# Designing a minibinder against an exposed strand of SecB

The edge of a β-strand poses a double chemical problem. Its backbone needs hydrogen-bond partners in the proper register, while the nonpolar side chains beside it need a complementary surface to shield them from water. Here that edge belongs to SecB, the protein-export chaperone of Pseudomonadota, and the binder is a protein of 81 residues.

Target sequence: MSETQIAPLTLNIQYTKDLSFEVPGAPAIYTLLRQAPTVNINLDVQVQRLQDDAHVYEVTLTTRAEATHPAPAESGNGAEGGKDLTVFIADLSYAGVFTLTGIPDNQIEPVLLVECPRLLFPFARNILADVTRDGGFPPVMLGPVDFVGLWQARRAQDDGETIANA

Starting binder: GFNVFIISYNGYLFVFFLDEGENGRRYADYLSRMRDALENKDYDAFFRAARELLEFLRQYDEYDDDAYYLREVFAAVEENR

Predicted starting complex, target first:
Amino acid sequence: MSETQIAPLTLNIQYTKDLSFEVPGAPAIYTLLRQAPTVNINLDVQVQRLQDDAHVYEVTLTTRAEATHPAPAESGNGAEGGKDLTVFIADLSYAGVFTLTGIPDNQIEPVLLVECPRLLFPFARNILADVTRDGGFPPVMLGPVDFVGLWQARRAQDDGETIANA
Amino acid sequence: GFNVFIISYNGYLFVFFLDEGENGRRYADYLSRMRDALENKDYDAFFRAARELLEFLRQYDEYDDDAYYLREVFAAVEENR
Repeated sequence: MSETQIAPLTLNIQYTKDLSFEVPGAPAIYTLLRQAPTVNINLDVQVQRLQDDAHVYEVTLTTRAEATHPAPAESGNGAEGGKDLTVFIADLSYAGVFTLTGIPDNQIEPVLLVECPRLLFPFARNILADVTRDGGFPPVMLGPVDFVGLWQARRAQDDGETIANA
Repeated sequence: GFNVFIISYNGYLFVFFLDEGENGRRYADYLSRMRDALENKDYDAFFRAARELLEFLRQYDEYDDDAYYLREVFAAVEENR
């Protein structure tokens, strides 16, 4: 027996699945900014099983960053039907194909929704920083994400509200 | 939408995700100290608070990569101020 240890989680390949970056107000928006923009971040984790008879999955970490800025002061009451100006929108789907080996069935979901996106996040974070810099803005540098908390909140909404009320 | 705390410094836009609870309050306290230091132009206090934040993160194995990442970024920012 030359190999006595099998990695329970293997990242086989990883890739940018989709990336879009838009500056709807270009070029004018570059001359209207007076302060650092406010950024709204959405993160989501999607899983697709790739083989029915094996634990091989594509895990996609989707990051949407939408930057906004108050309208200029002379017209910046924010009440003109959303006076905040859209500065940029970045949408990134970063994916990896993972093989799970010897993982108990009740642990497969947390591995896919917590451990896998945790492994992908440093790469997604770097791509987001690069694309925002390339857009002529200060690069967006994402801090730590609590993927356990994200997974638990998702489960509580999907299962608890429906099942518990039944 | 995450609850985020934004720090803009030296051509960077740092976006930190806020948690609820006791650890979330401690985390937010470090971030508030960093922002207040920037508003007062007290850059020694800024980087001191940043280092304390990194030490807080290193208490959690799942944040080791984040702590390393932020340390390298903050070191580069401090070197070029």

Every structure and every effect on binding described here is computed rather than measured. Each step makes several replacements in the incumbent, the best design so far, so no outcome can be assigned to one replacement alone.

At the start, the binder's second strand pairs with the target, Leu13 and Val15 making backbone hydrogen bonds to SecB's Pro139, Met141 and Gly143. The binder's N-terminus lies along target Ile41, and its third helix meets target Arg125, Met141 and Pro144.

## The paired strand and its flanks

Problem 1. What is F2Y/L13P/E62W predicted to do to binding?

Solution. It severely impairs predicted binding, and no reliable complex emerges. In the incumbent, Leu13 hydrogen-bonds to the backbone of target Pro139 and Met141. Proline has no amide hydrogen to donate, so broken strand pairing is a likely cause.

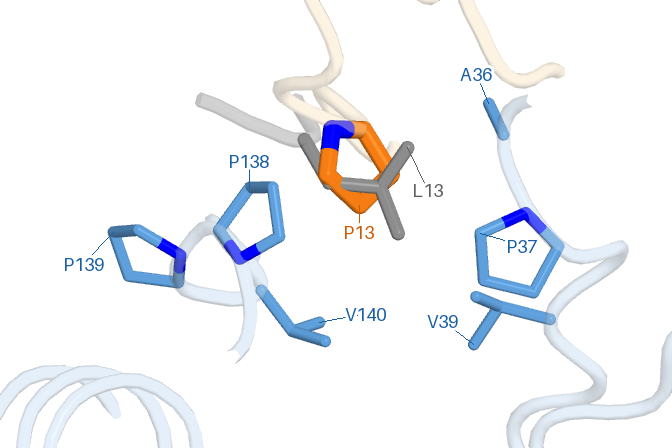
L13P beside target Pro37, Val39, Pro139 and Val140, with the old side chain gray, the new one orange and the target's residues blue. These views use one predicted model apiece and draw its polar contacts as dashes; the text follows the consensus of the predictions, so the two can differ.

Problem 2. Is modelled binding enhanced by G1Q/F17Y/Y27K/L57M?

Solution. No, it is diminished in the model. Binder Phe17, on the second strand, rests against target Ile41, Leu142, Gly143 and Val145. Tyrosine gains a hydrogen bond to the Gly143 backbone but leaves Ile41 and Leu142, probably a poor trade on so nonpolar a surface.

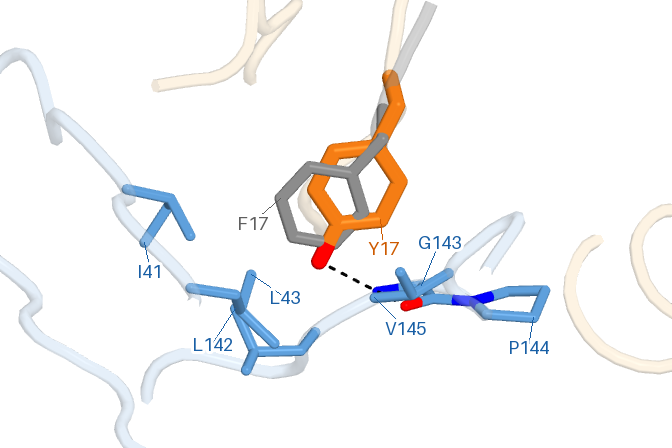
F17Y among target Ile41, Leu142, Gly143 and Val145.

Problem 3. Which word suits the predicted binding of I6V/E62N/Y69Q, stronger or weaker?

Solution. Weaker, by prediction. The binder's shorter Val6 and Asn62 only graze target Val39 and Arg118, respectively. In its third helix, Gln69 touches target Pro144, whereas tyrosine covers Arg125 and Met141. Thinner packing at all three positions may explain the decline.

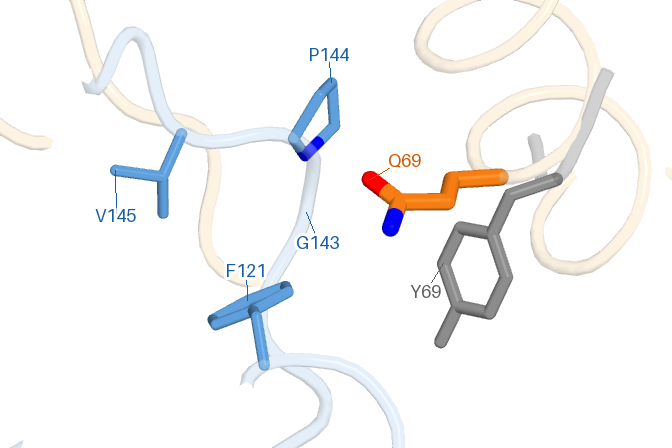
Y69Q near target Gly143 and Pro144, with the old binder laid onto the new pose.

Problem 4. Briefly: F2W/F17W/L57M and binding?

Solution. Predicted binding is greatly impaired. Binder Trp2 loses the backbone bond to target Ile41 and moves to Val145, Asp146 and Leu150, while binder Trp17 loses target Leu142. The whole binder shifts, which suggests that the two larger rings do not fit the original arrangement.

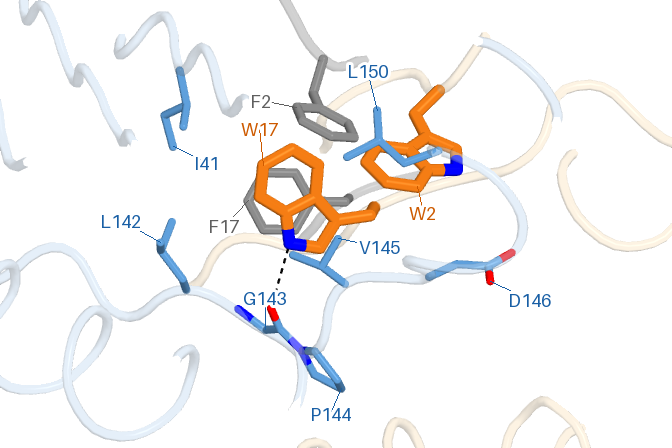
F17W and F2W with target Ile41, Leu142, Val145 and Leu150.

Problem 5. How should F14Y/F16V/F17I/Y69M affect binding?

Solution. It is predicted to impair binding greatly. Binder Tyr14 keeps target Met141, but Val16 has no lasting contact, and Ile17 merely brushes the target from Gly143 to Val145. Binder Met69 also leaves target Met141. Every replacement of Phe17 gives up target Leu142, hinting that the plain phenyl ring fits especially well.

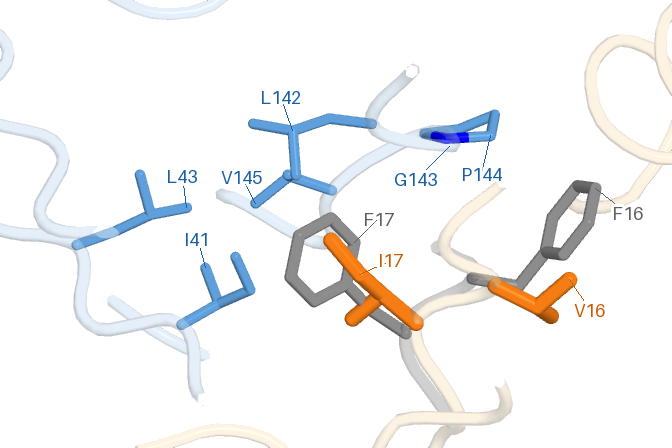
F17I and F16V near target Ile41, Leu142 and Gly143.

## The N-terminus and the third helix

Problem 6. Does F2E/V4M/Y69E enhance predicted binding?

Solution. No, it is predicted to fall sharply, and the binder cannot be placed with confidence. The incumbent's Phe2 covers target Ile41 and Leu43, and its Tyr69 covers target Met141. Glutamates there would probably have to shed water to lie against nonpolar groups, which is costly.

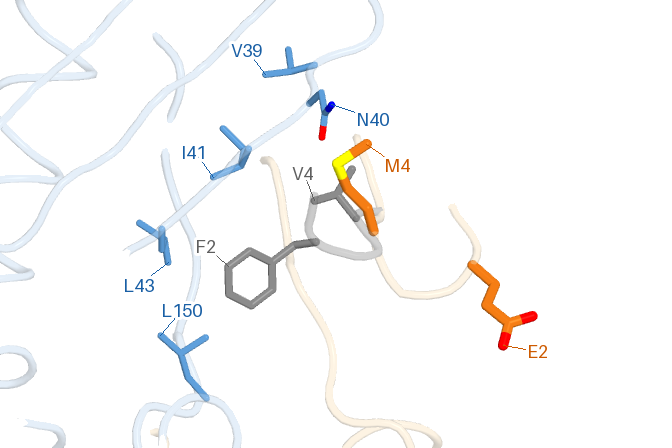
F2E and V4M near target Val39, Ile41 and Leu43, with the variant laid onto the earlier design's pose.

Problem 7. Is Y63N/V73R expected to make binding stronger or weaker?

Solution. Weaker, in the model. Binder Tyr63 lies against target Pro144, a common pairing of aromatic ring and proline, whereas Asn63 only skims target Arg118. Binder Arg73 still reaches target Met141 but brings a charge beside it. Either change could be responsible.

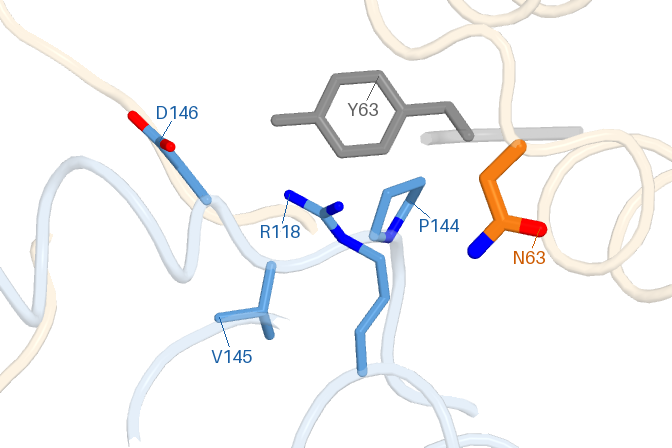
Y63N with target Arg118, Pro144 and Asp146.

## The patch around target Pro37 and Val140

Problem 8. In short: F2I/L13M/F16Y/Y69W and binding?

Solution. It impairs computed binding. Binder Met13 keeps the strand pairing and extends to target Phe88 and Pro138, and binder Trp69 spreads over target Met141 to Pro144. However, binder Tyr16 loses target Gly143, Ile2 keeps its backbone bond but stops packing against target Ile41, and Tyr63 leaves target Pro144. The gains apparently do not repay the losses.

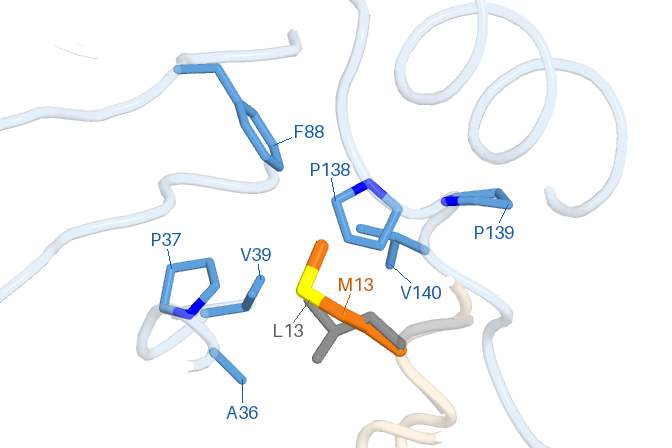
L13M among target Pro37, Val39, Phe88, Pro138 and Val140.

Problem 9. What does L13F/V15L/D65N/D66A do to modelled binding?

Solution. It badly impairs modelled binding, leaving no trustworthy pose. The incumbent's Leu13 and Val15 carry the strand pairing while their side chains meet target Val140 and Leu142. Enlarging both may force the backbones apart, although removing two acids from the third helix could also matter.

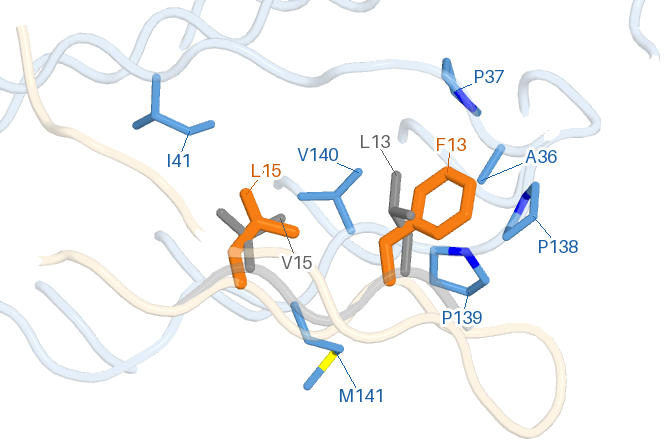
L13F and V15L near target Pro37, Ile41, Val140 and Met141.

## The rim near target Pro144 and Asn42

Problem 10. Is predicted binding enhanced by L53M/D66Y/Y68E?

Solution. Yes, the model shows it enhanced, and this variant becomes the incumbent. Binder Tyr66 gives up aspartate's salt bridge with target Arg125 but stays against Pro144, where a ring plausibly suits better than a charge. Binder Asp65 joins it there, and Tyr69 gains a hydrogen bond to the backbone of target Met141. The N-terminus loses its bonds to target Ile41 and Asn42, and binder Met53 and Glu68 make no persistent contact.

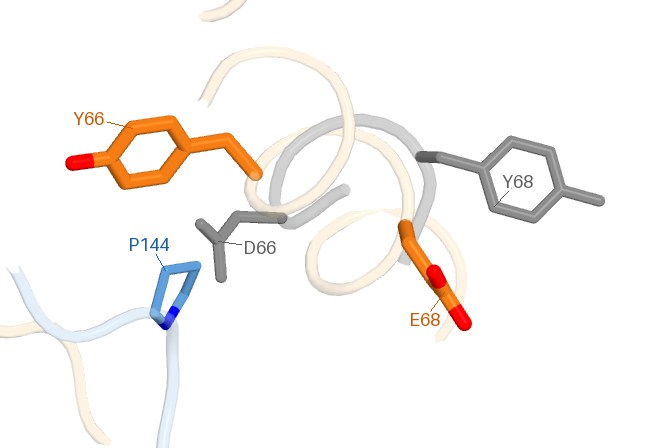
D66Y and Y68E with target Pro144, the old binder laid onto the new pose.

Problem 11. Stronger or weaker: which describes the computed binding of G1S/D36R?

Solution. Stronger, by prediction, and both replacements are carried forward. Binder Ser1 only grazes target Ile41 and Asn42, and Arg36, in the binder's first helix, has no steady partner on SecB, so their own contacts explain little. Binder Phe2 does regain its backbone bond to target Ile41, perhaps because serine makes the terminus less flexible than glycine does.

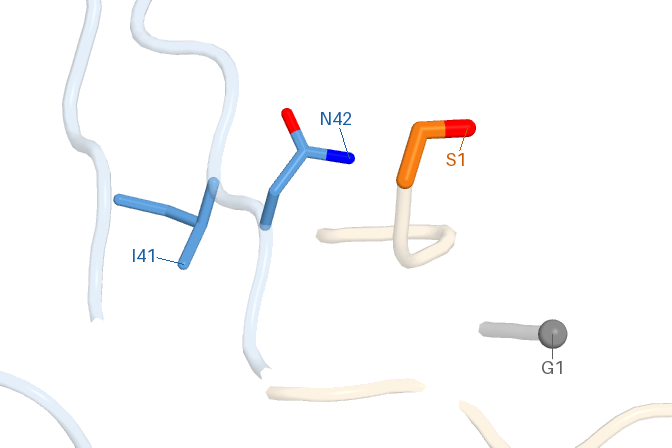
G1S beside target Ile41 and Asn42, the old binder laid onto the new pose.

## The face of target Pro139 and Met141

Problem 12. Briefly: S1H/G11Q/Y12I/Y66M and binding?

Solution. Expected binding is heavily impaired, with no dependable complex to inspect. The step removes binder Tyr12 from target Pro139 and Met141, and binder Tyr66 from target Pro144. Losing those rings may be the cause, or the loop before the second strand may need its glycine.

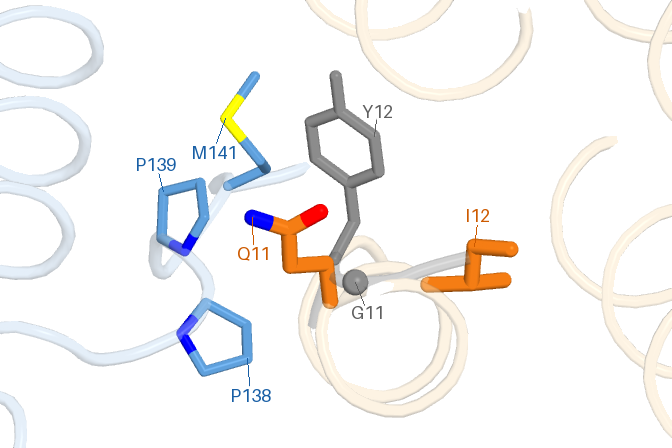
Y12I and G11Q near target Pro138, Pro139 and Met141.

Problem 13. What effect is I6S/Y12E/F14V/E72W expected to have on binding?

Solution. It greatly impairs predicted binding, and the binder's placement is uncertain. The incumbent's Ile6 touches target Val39, while its Tyr12 and Phe14 both cover target Met141. Smaller or more polar side chains probably strip away that nonpolar cover.

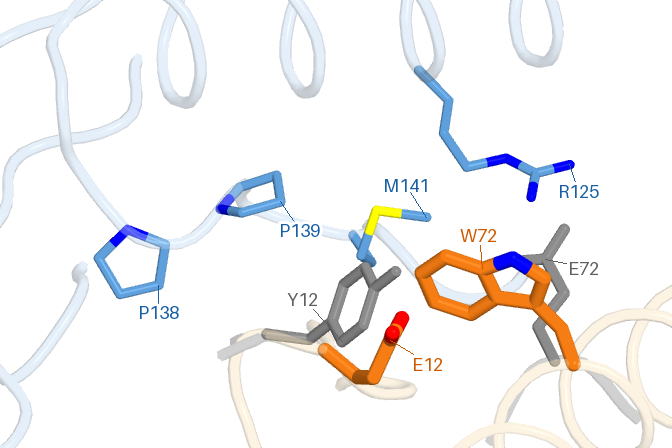
E72W and Y12E near target Arg125, Pro139 and Met141, with the variant laid onto the earlier design's pose.

## The flanks at target Leu43 and Arg118

Problem 14. Does F2Y/E62M enhance modelled binding?

Solution. No, it is essentially unaltered in the model, and the incumbent stays. Binder Tyr2 keeps the bond to target Ile41 and the contact with Leu43. The incumbent's Glu62 pairs with target Arg118 but sits near the like-charged Asp146. Methionine removes both interactions and lies along target Pro144 to Asp146, while binder Asp65 takes over Arg118. These changes may roughly cancel.

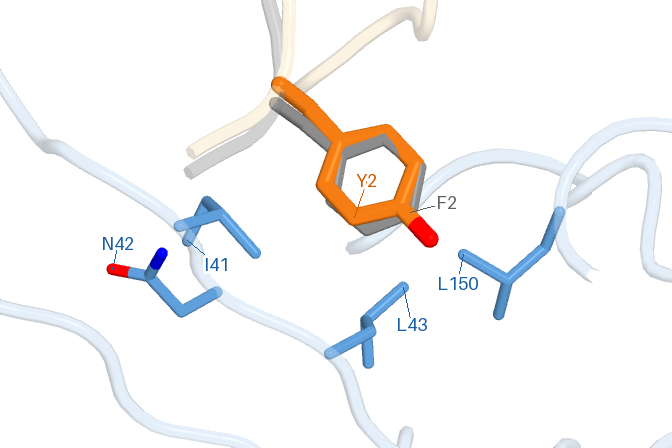
F2Y beside target Ile41, Leu43 and Leu150.

Problem 15. Which word fits the predicted binding of F2L/L13I/E62Y/Y69F, stronger or weaker?

Solution. Stronger, in the model, and all four replacements are kept. Binder Leu2 preserves the bond to target Ile41, and Ile13, whose branched side chain suits a strand, adds target Val39. Binder Tyr62 lies against target Arg118 without placing a charge near Asp146, while binder Asp65 supplies the salt bridge. Binder Phe69 loses a hydrogen bond yet still covers target Met141 to Pro144, suggesting that the hydroxyl is dispensable.

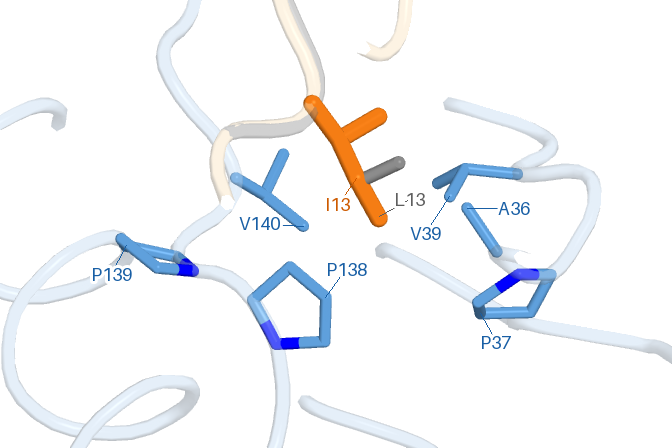
L13I among target Pro37, Val39, Pro138 and Val140.

## The whole interface

The design from step 15 is the best overall. It carries G1S/F2L/L13I/D36R/L53M/E62Y/D66Y/Y68E/Y69F, has a confidently modelled interface and is predicted to bind far better than the start.

Final binder: SLNVFIISYNGYIFVFFLDEGENGRRYADYLSRMRRALENKDYDAFFRAAREMLEFLRQYDYYDDYAEFLREVFAAVEENR

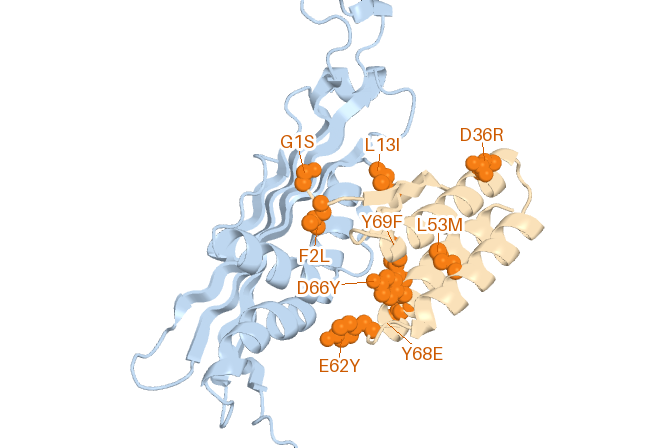
The final complex, with the target pale blue, the binder pale orange and the side chains that differ from the start as orange spheres.

What, then, does SecB want? The predictions favor an intact paired strand, with binder positions 13 and 15 bonded to target Pro139, Met141 and Gly143. They favor isoleucine or leucine at 13, valine at 15, rings at 12 and 14 over target Met141, and phenylalanine at 17 against target Ile41 and Leu142.

Around that strand, they favor a moderately sized hydrophobic residue at binder position 2, tyrosine at 66 against target Pro144, and a six-membered aromatic ring at 69. Charge belongs at the rim, where binder Asp65 and Glu72 meet target Arg118 and Arg125. Since the replacements come in groups, the warnings are inferences too: avoid proline or extra bulk in the paired strand, charges on the nonpolar patches, and trimming the rings that cover target Met141 and Pro144.